Student: A tryptophan sits on one of the helices that this 65-residue minibinder faces in its target, the regulatory protein RecX from Nocardiopsis.

The target sequence is: MCEPDTPPDGDGTGAAPASGGEKALNRARGLALRMLGHKPRTAAQLEAGLLRRGHEEEVVAAVLDECTQAGLVDDAVFSRAWVSSRHHGRGLSRAALTRELRTRGVDEETVRDAVAELGDEDEAAAARALARRSLSASRGRERDTRMRRALGVLARKGYGGGVSYRIVREELESEGADIAPEPPE

The starting binder is: FNDETFDVADLKAMLREFQRLLAAFEAEQRRTGGRASDGPMFMANKQLTINAIKFLRKLLREAAQ

Folding the sequences together gives this model.
Amino acid sequence: MCEPDTPPDGDGTGAAPASGGEKALNRARGLALRMLGHKPRTAAQLEAGLLRRGHEEEVVAAVLDECTQAGLVDDAVFSRAWVSSRHHGRGLSRAALTRELRTRGVDEETVRDAVAELGDEDEAAAARALARRSLSASRGRERDTRMRRALGVLARKGYGGGVSYRIVREELESEGADIAPEPPE
Amino acid sequence: FNDETFDVADLKAMLREFQRLLAAFEAEQRRTGGRASDGPMFMANKQLTINAIKFLRKLLREAAQ
Repeated sequence: MCEPDTPPDGDGTGAAPASGGEKALNRARGLALRMLGHKPRTAAQLEAGLLRRGHEEEVVAAVLDECTQAGLVDDAVFSRAWVSSRHHGRGLSRAALTRELRTRGVDEETVRDAVAELGDEDEAAAARALARRSLSASRGRERDTRMRRALGVLARKGYGGGVSYRIVREELESEGADIAPEPPE
Repeated sequence: FNDETFDVADLKAMLREFQRLLAAFEAEQRRTGGRASDGPMFMANKQLTINAIKFLRKLLREAAQ
């Protein structure tokens, strides 16, 4: 009934003795350091990379613990830097930043803490700046076309539809009030 | 099974690479008059590089014993 199968030797067999354990740890350390030298990683990204290369779960956990203790992996630091960089550099909303960090495997509490550093005023200012830039770039186009383009920009940055519509409308109306009539002049 | 090795020579080579990276961060800070430090990802990457150098030196010390 049951087969007394032995797992394939040397290819997928479990942990080696202490001496083999040190060699396994060193191999995983090497990959982890090469990955981190390429770019910063979340713990989940590092774990996935190590597992994909066939390192055993126990070895991967030990290396992750070492990297964390040495400060080579720190999801809180990563998340705060990501939030600041992507919000100020690209105008991403808190919702978009949350999605990006989740995709990178950061736990919910850490994501929430990092994103909470942005307030409603920070988001509103970023959304207005994006809308203003889009409207400036589409000056002279038909109003509904300009509106639709600006709303698309805000949607791609993760701003909610209602908030986006209000902000874009306000910016378009403010622009219109400041724009002199198109002169045949 | 992975047969890749990671020995003392590899540790030394990696240390040199992270030391070069740290020097590049420091050169960029000098080139920009310190403004590179306003970038949060820049500073996070620099700190990671410093930590990697410390970790590699620790591993090299342990290998020498």

How do they meet?

Tutor: That tryptophan, target Trp82, touches Met41 in the binder's second helix. Elsewhere, binder Phe6, Met14, Phe55 and Leu56 gather around target Leu33. All structures and binding changes here are computed, with no measurement to confirm them.

Student: The start is our reference. What does D3P do in the binder's opening loop, where Asp3 grazes target Arg27?

Tutor: Predicted binding is about the same. Proline finds no lasting partner, suggesting that the aspartate's contact matters little.

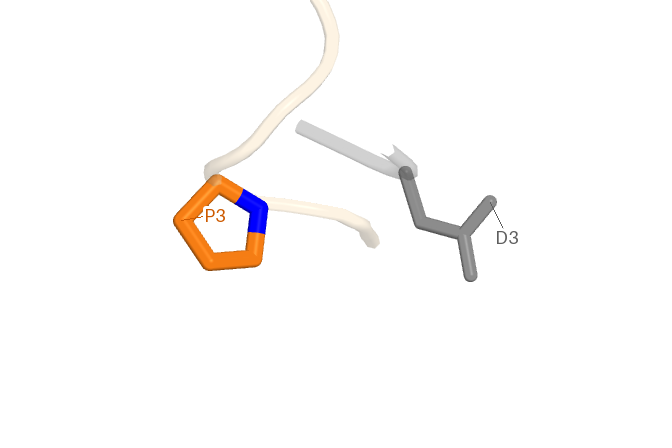
D3P, old binder overlaid on the new pose, with the old side chain gray, the new orange, and no target residue (otherwise blue) near enough to draw. Only one of the repeated predictions is pictured each time, with dashes for its possible hydrogen bonds; a bond that most other predictions lack is treated as absent in the text.

Student: And F1Q? Binder Phe1 has no stable target contact.

Tutor: The candidate ranks level with the reference. Glutamine brushes target Arg53. Binder Phe18 and Leu48 gain target Leu33 and Leu36 respectively, while binder Phe6 loses Leu33, so the shifts may cancel.

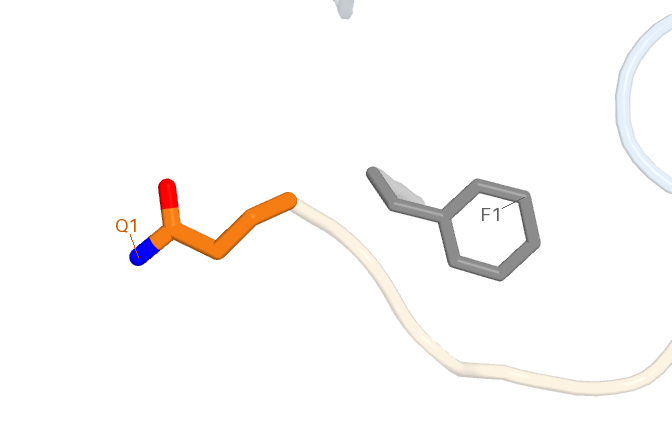
F1Q, old binder overlaid on the new pose, with no target residue in range.

Student: What about G39D, at a loop glycine just before the second helix that lacks a steady partner?

Tutor: Computed binding goes up, and this becomes the reference. Aspartate lightly touches target Ser85. It may offer that hydroxyl a polar partner, or steady the start of the binder helix.

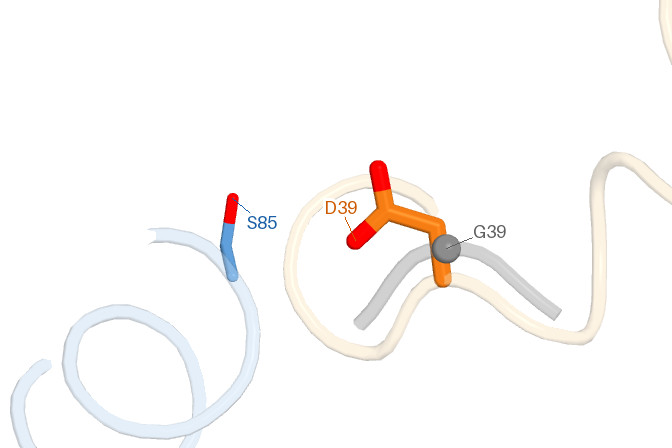
G39D beside target Ser85.

Student: In that helix, Ala44 skims target Val77 and Ala81. How does A44Y fare?

Tutor: It ranks higher and is carried forward. Tyrosine lies against target Pro40, Val77 and Phe78, probably covering nonpolar surface that alanine leaves open. Target Ser85 also gains a hydrogen bond from binder Asp39 and contact with binder Pro40.

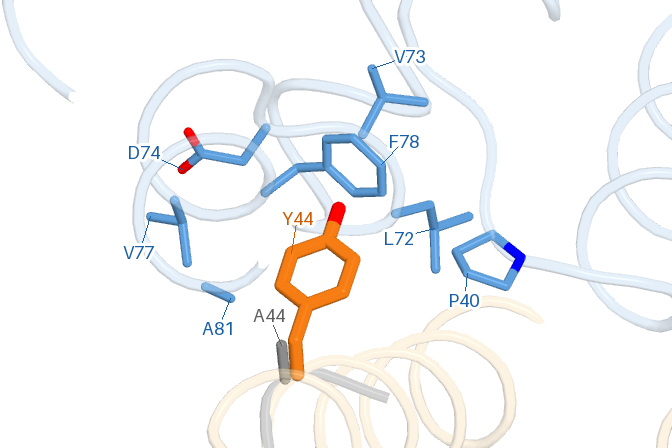
A44Y among target Pro40, Val77, Phe78 and Ala81.

Student: The backbone of binder loop residue Glu4 hydrogen-bonds to target Arg27. What happens with E4K?

Tutor: The predicted effect is neutral. The bond disappears and lysine sits near the likewise positive target Arg34; perhaps the loop is flexible enough to tolerate both changes.

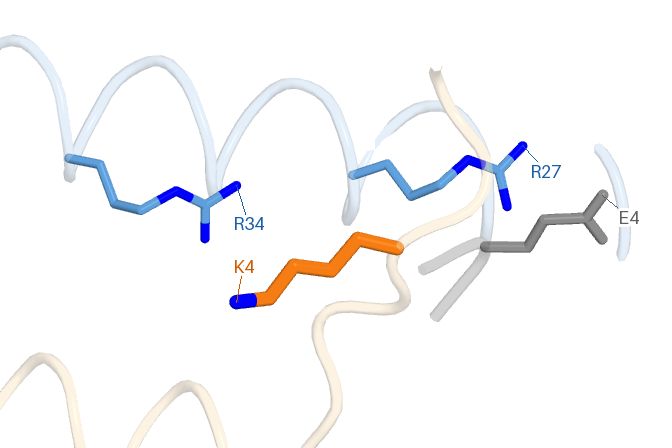
E4K with target Arg27 and Arg34.

Student: And Q65H, where the binder's terminal glutamine just reaches target Ala15?

Tutor: Computed binding holds steady. Histidine keeps no regular contact, so this end probably contributes little.

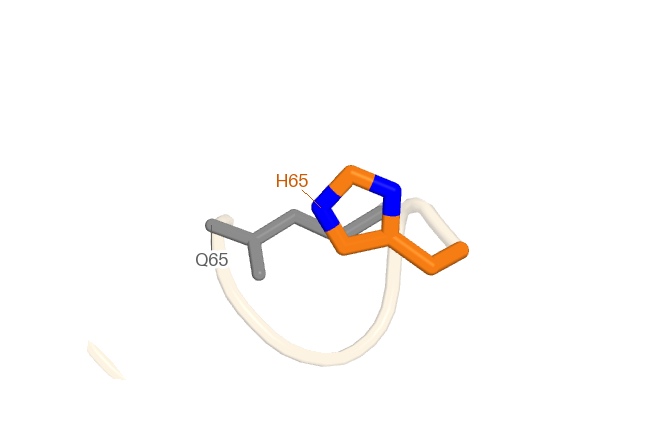
Q65H, with no target residue close enough to show.

Student: Y44V replaces the tyrosine resting on target Pro40, Val77 and Phe78. What follows?

Tutor: The ranking hardly moves, and tyrosine stays. Valine retains only target Pro40. Reaching that proline, which alanine does not, may matter more than having an aromatic ring.

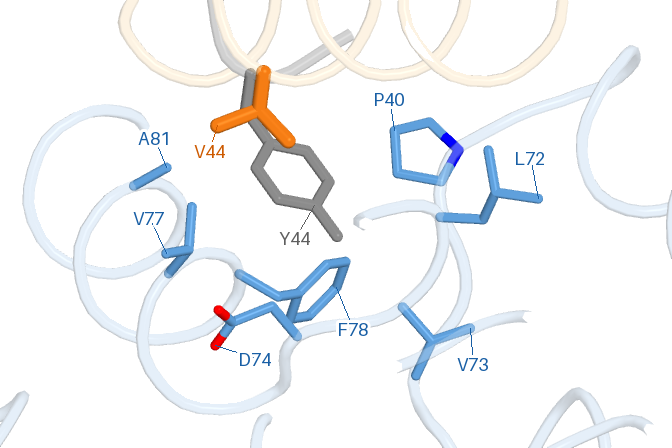
Y44V facing target Pro40, Val77 and Phe78.

Student: In the binder's first helix, Phe18 meets target Leu33 and Gly37. What does F18W do?

Tutor: Predicted binding is essentially unchanged. Tryptophan keeps both and adds target Leu36, but phenylalanine may already cover this patch adequately.

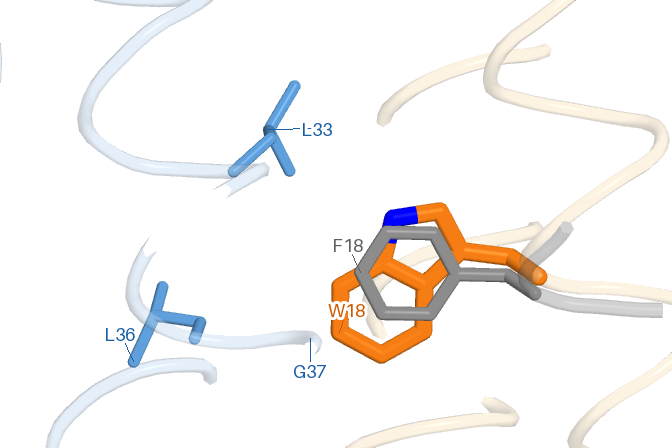
F18W with target Leu33, Leu36 and Gly37.

Student: And M14Q in the same helix, where methionine leans on target Leu33 and Arg34?

Tutor: It ranks alongside the reference. Glutamine, similar in length but polar, keeps Leu33 alone, suggesting that packing against Arg34 is dispensable.

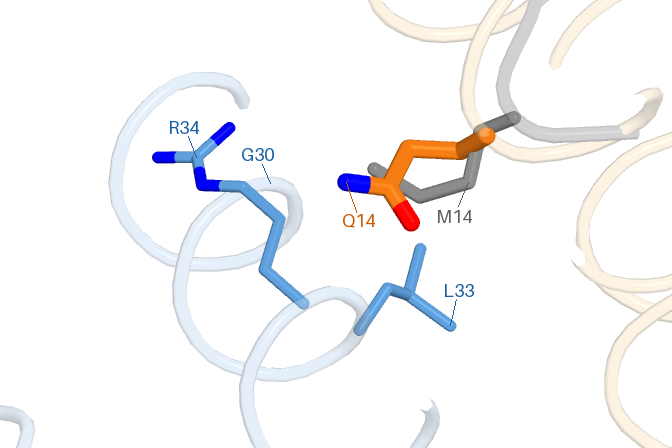
M14Q near target Gly30, Leu33 and Arg34.

Student: What if E4M replaces the glutamate whose backbone bonds to target Arg27?

Tutor: Computed binding stays put. Methionine has no persistent contact, so that bond seems to be worth little.

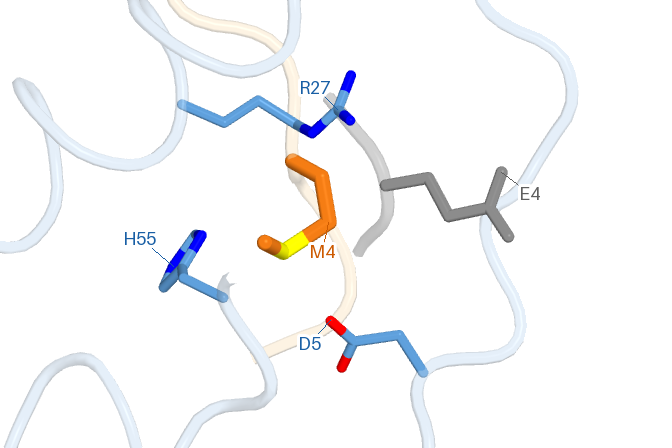
E4M with target Asp5, Arg27 and His55.

Student: And E4Y, putting a ring at that same Arg27 contact?

Tutor: The predicted effect is again neutral. Tyrosine only grazes target Arg27, apparently finding nowhere to bury its ring.

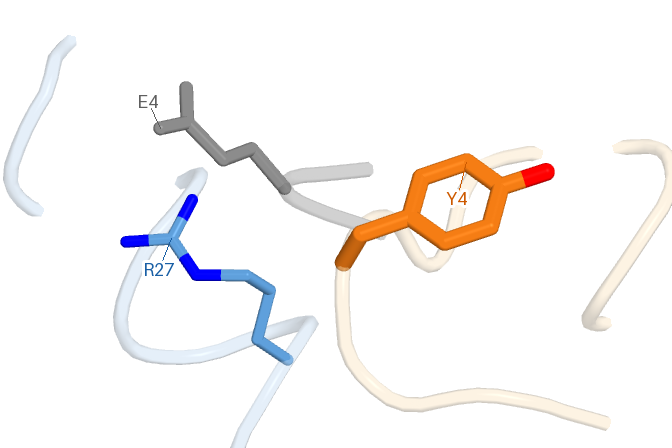
E4Y beside target Arg27.

Student: Binder Asn45, in the second helix, rests against target Pro40. How about N45I?

Tutor: The candidate ranks about equal. Isoleucine touches the same proline, while binder Met41 loses target Ser85. Extra hydrophobicity here brings no evident benefit.

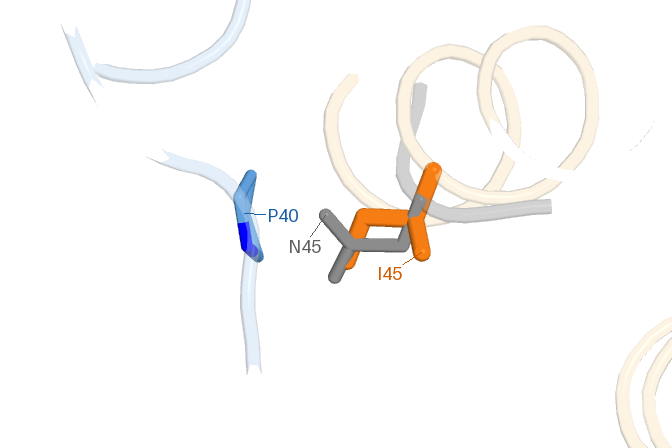
N45I beside target Pro40.

Student: Near that helix's end, Ala63 brushes target Ala15. What comes of A63N?

Tutor: Predicted binding barely shifts. Asparagine has no settled partner, consistent with a position outside the main interface.

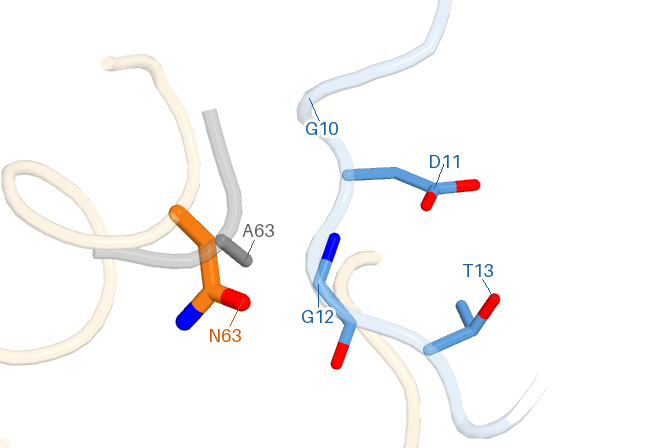
A63N with target Gly10, Asp11, Gly12 and Thr13.

Student: Midway along the helix, Ala52 lightly touches target Leu72. What about A52L?

Tutor: Computed binding is much the same. Leucine fits against target Leu36 and Leu72, but binder Leu48 loses Leu36, and binder Phe18 and Leu56 lose target Leu33. The added bulk seems to trade one set of contacts for another.

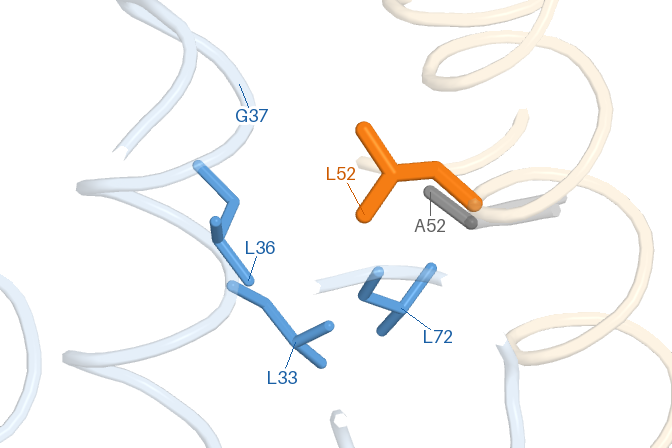
A52L among target Leu33, Leu36, Gly37 and Leu72.

Student: E4D shortens the glutamate that bonds through its backbone to target Arg27. How does it rank?

Tutor: About level, so binder Glu4 stays. Aspartate merely skims Arg27. This position appears indifferent to the charges and sizes tried.

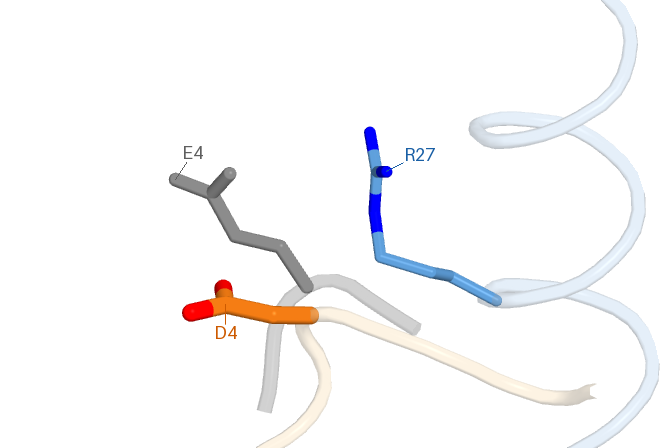
E4D beside target Arg27.

Student: Binder Leu11, in the first helix, has no steady target contact. What does L11Q do?

Tutor: Predicted binding is stronger, making this the reference. Glutamine just reaches target Asn26, and binder Phe6 gains target Arg29. A polar side chain may suit this edge or help the loop settle, though such light contact leaves the cause uncertain.

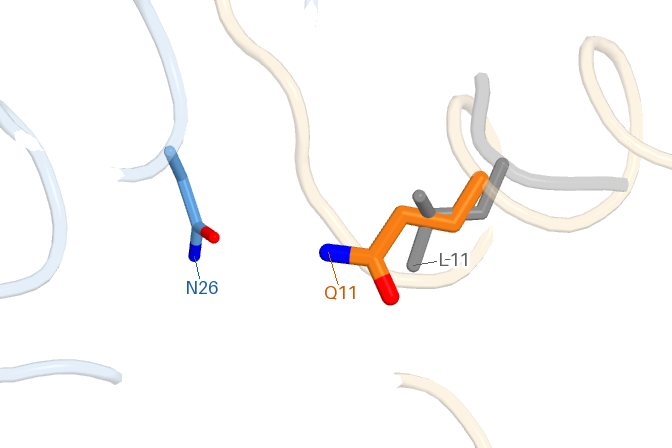
L11Q beside target Asn26.

Student: In this reference, binder Phe1 brushes target Arg53 and Gly54. And F1M?

Tutor: There is no appreciable predicted effect. Methionine holds neither contact, suggesting that both are incidental.

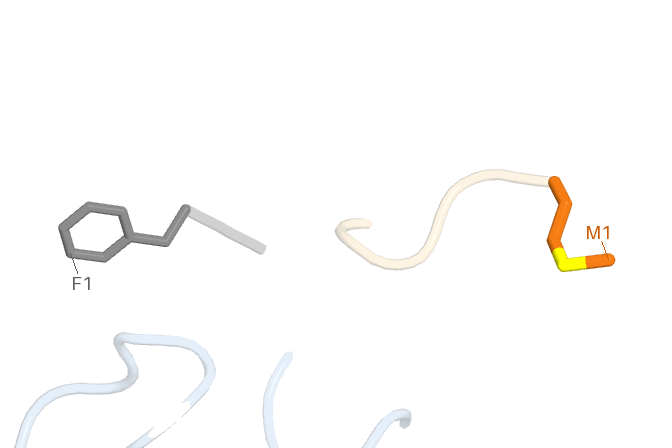
F1M, old binder overlaid on the new pose, with no target residue near enough to appear.

Student: Binder Pro40 begins the second helix against target Ala81, Ser84 and Ser85. What happens with P40G?

Tutor: It ranks about the same, so proline stays. Glycine only grazes Ala81 and Ser85, while binder Tyr44 gains target Ala81, possibly compensating.

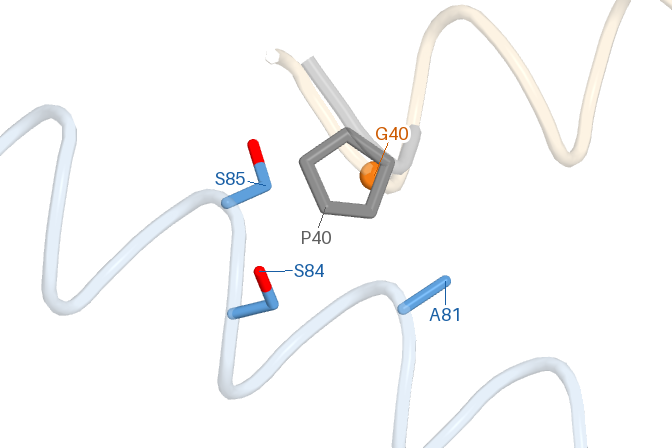
P40G with target Ala81, Ser84 and Ser85.

Student: Which candidate ranks highest overall?

Tutor: L11Q+G39D+A44Y, whose predicted binding is far stronger than the start's.

Its sequence is: FNDETFDVADQKAMLREFQRLLAAFEAEQRRTGGRASDDPMFMYNKQLTINAIKFLRKLLREAAQ

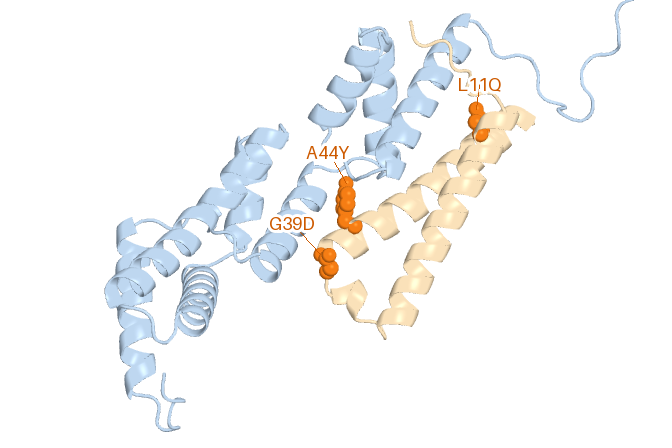
The whole complex, target pale blue and binder pale orange, with the L11Q+G39D+A44Y side chains as orange spheres.

Student: What does this target want from a binder?

Tutor: The predictions favor a broad hydrophobic face with polar edges. In the confidently modelled final interface, binder Phe6, Met14, Phe18, Phe55 and Leu56 surround target Leu33. Binder Leu48 and Phe55 cover target Leu72, and binder Met41 meets target Phe78 and Trp82. Binder Asn51 hydrogen-bonds to the backbone of target Gly71. Most of these positions are never varied, so their importance is inferred from structure.

The edits favor a side chain at binder position 44 that reaches target Pro40, either tyrosine or valine, along with aspartate at 39 beside target Ser85 and glutamine at 11 near target Asn26. Avoid returning those positions to alanine, glycine and leucine respectively.

Extra bulk at binder positions 18 and 52 brings no predicted gain, nor do the edits near the chain ends. Even binder Glu4, which forms a salt bridge with target Arg34 in the final model, is replaceable in the earlier candidates, so a visible contact alone is poor evidence that a residue is needed.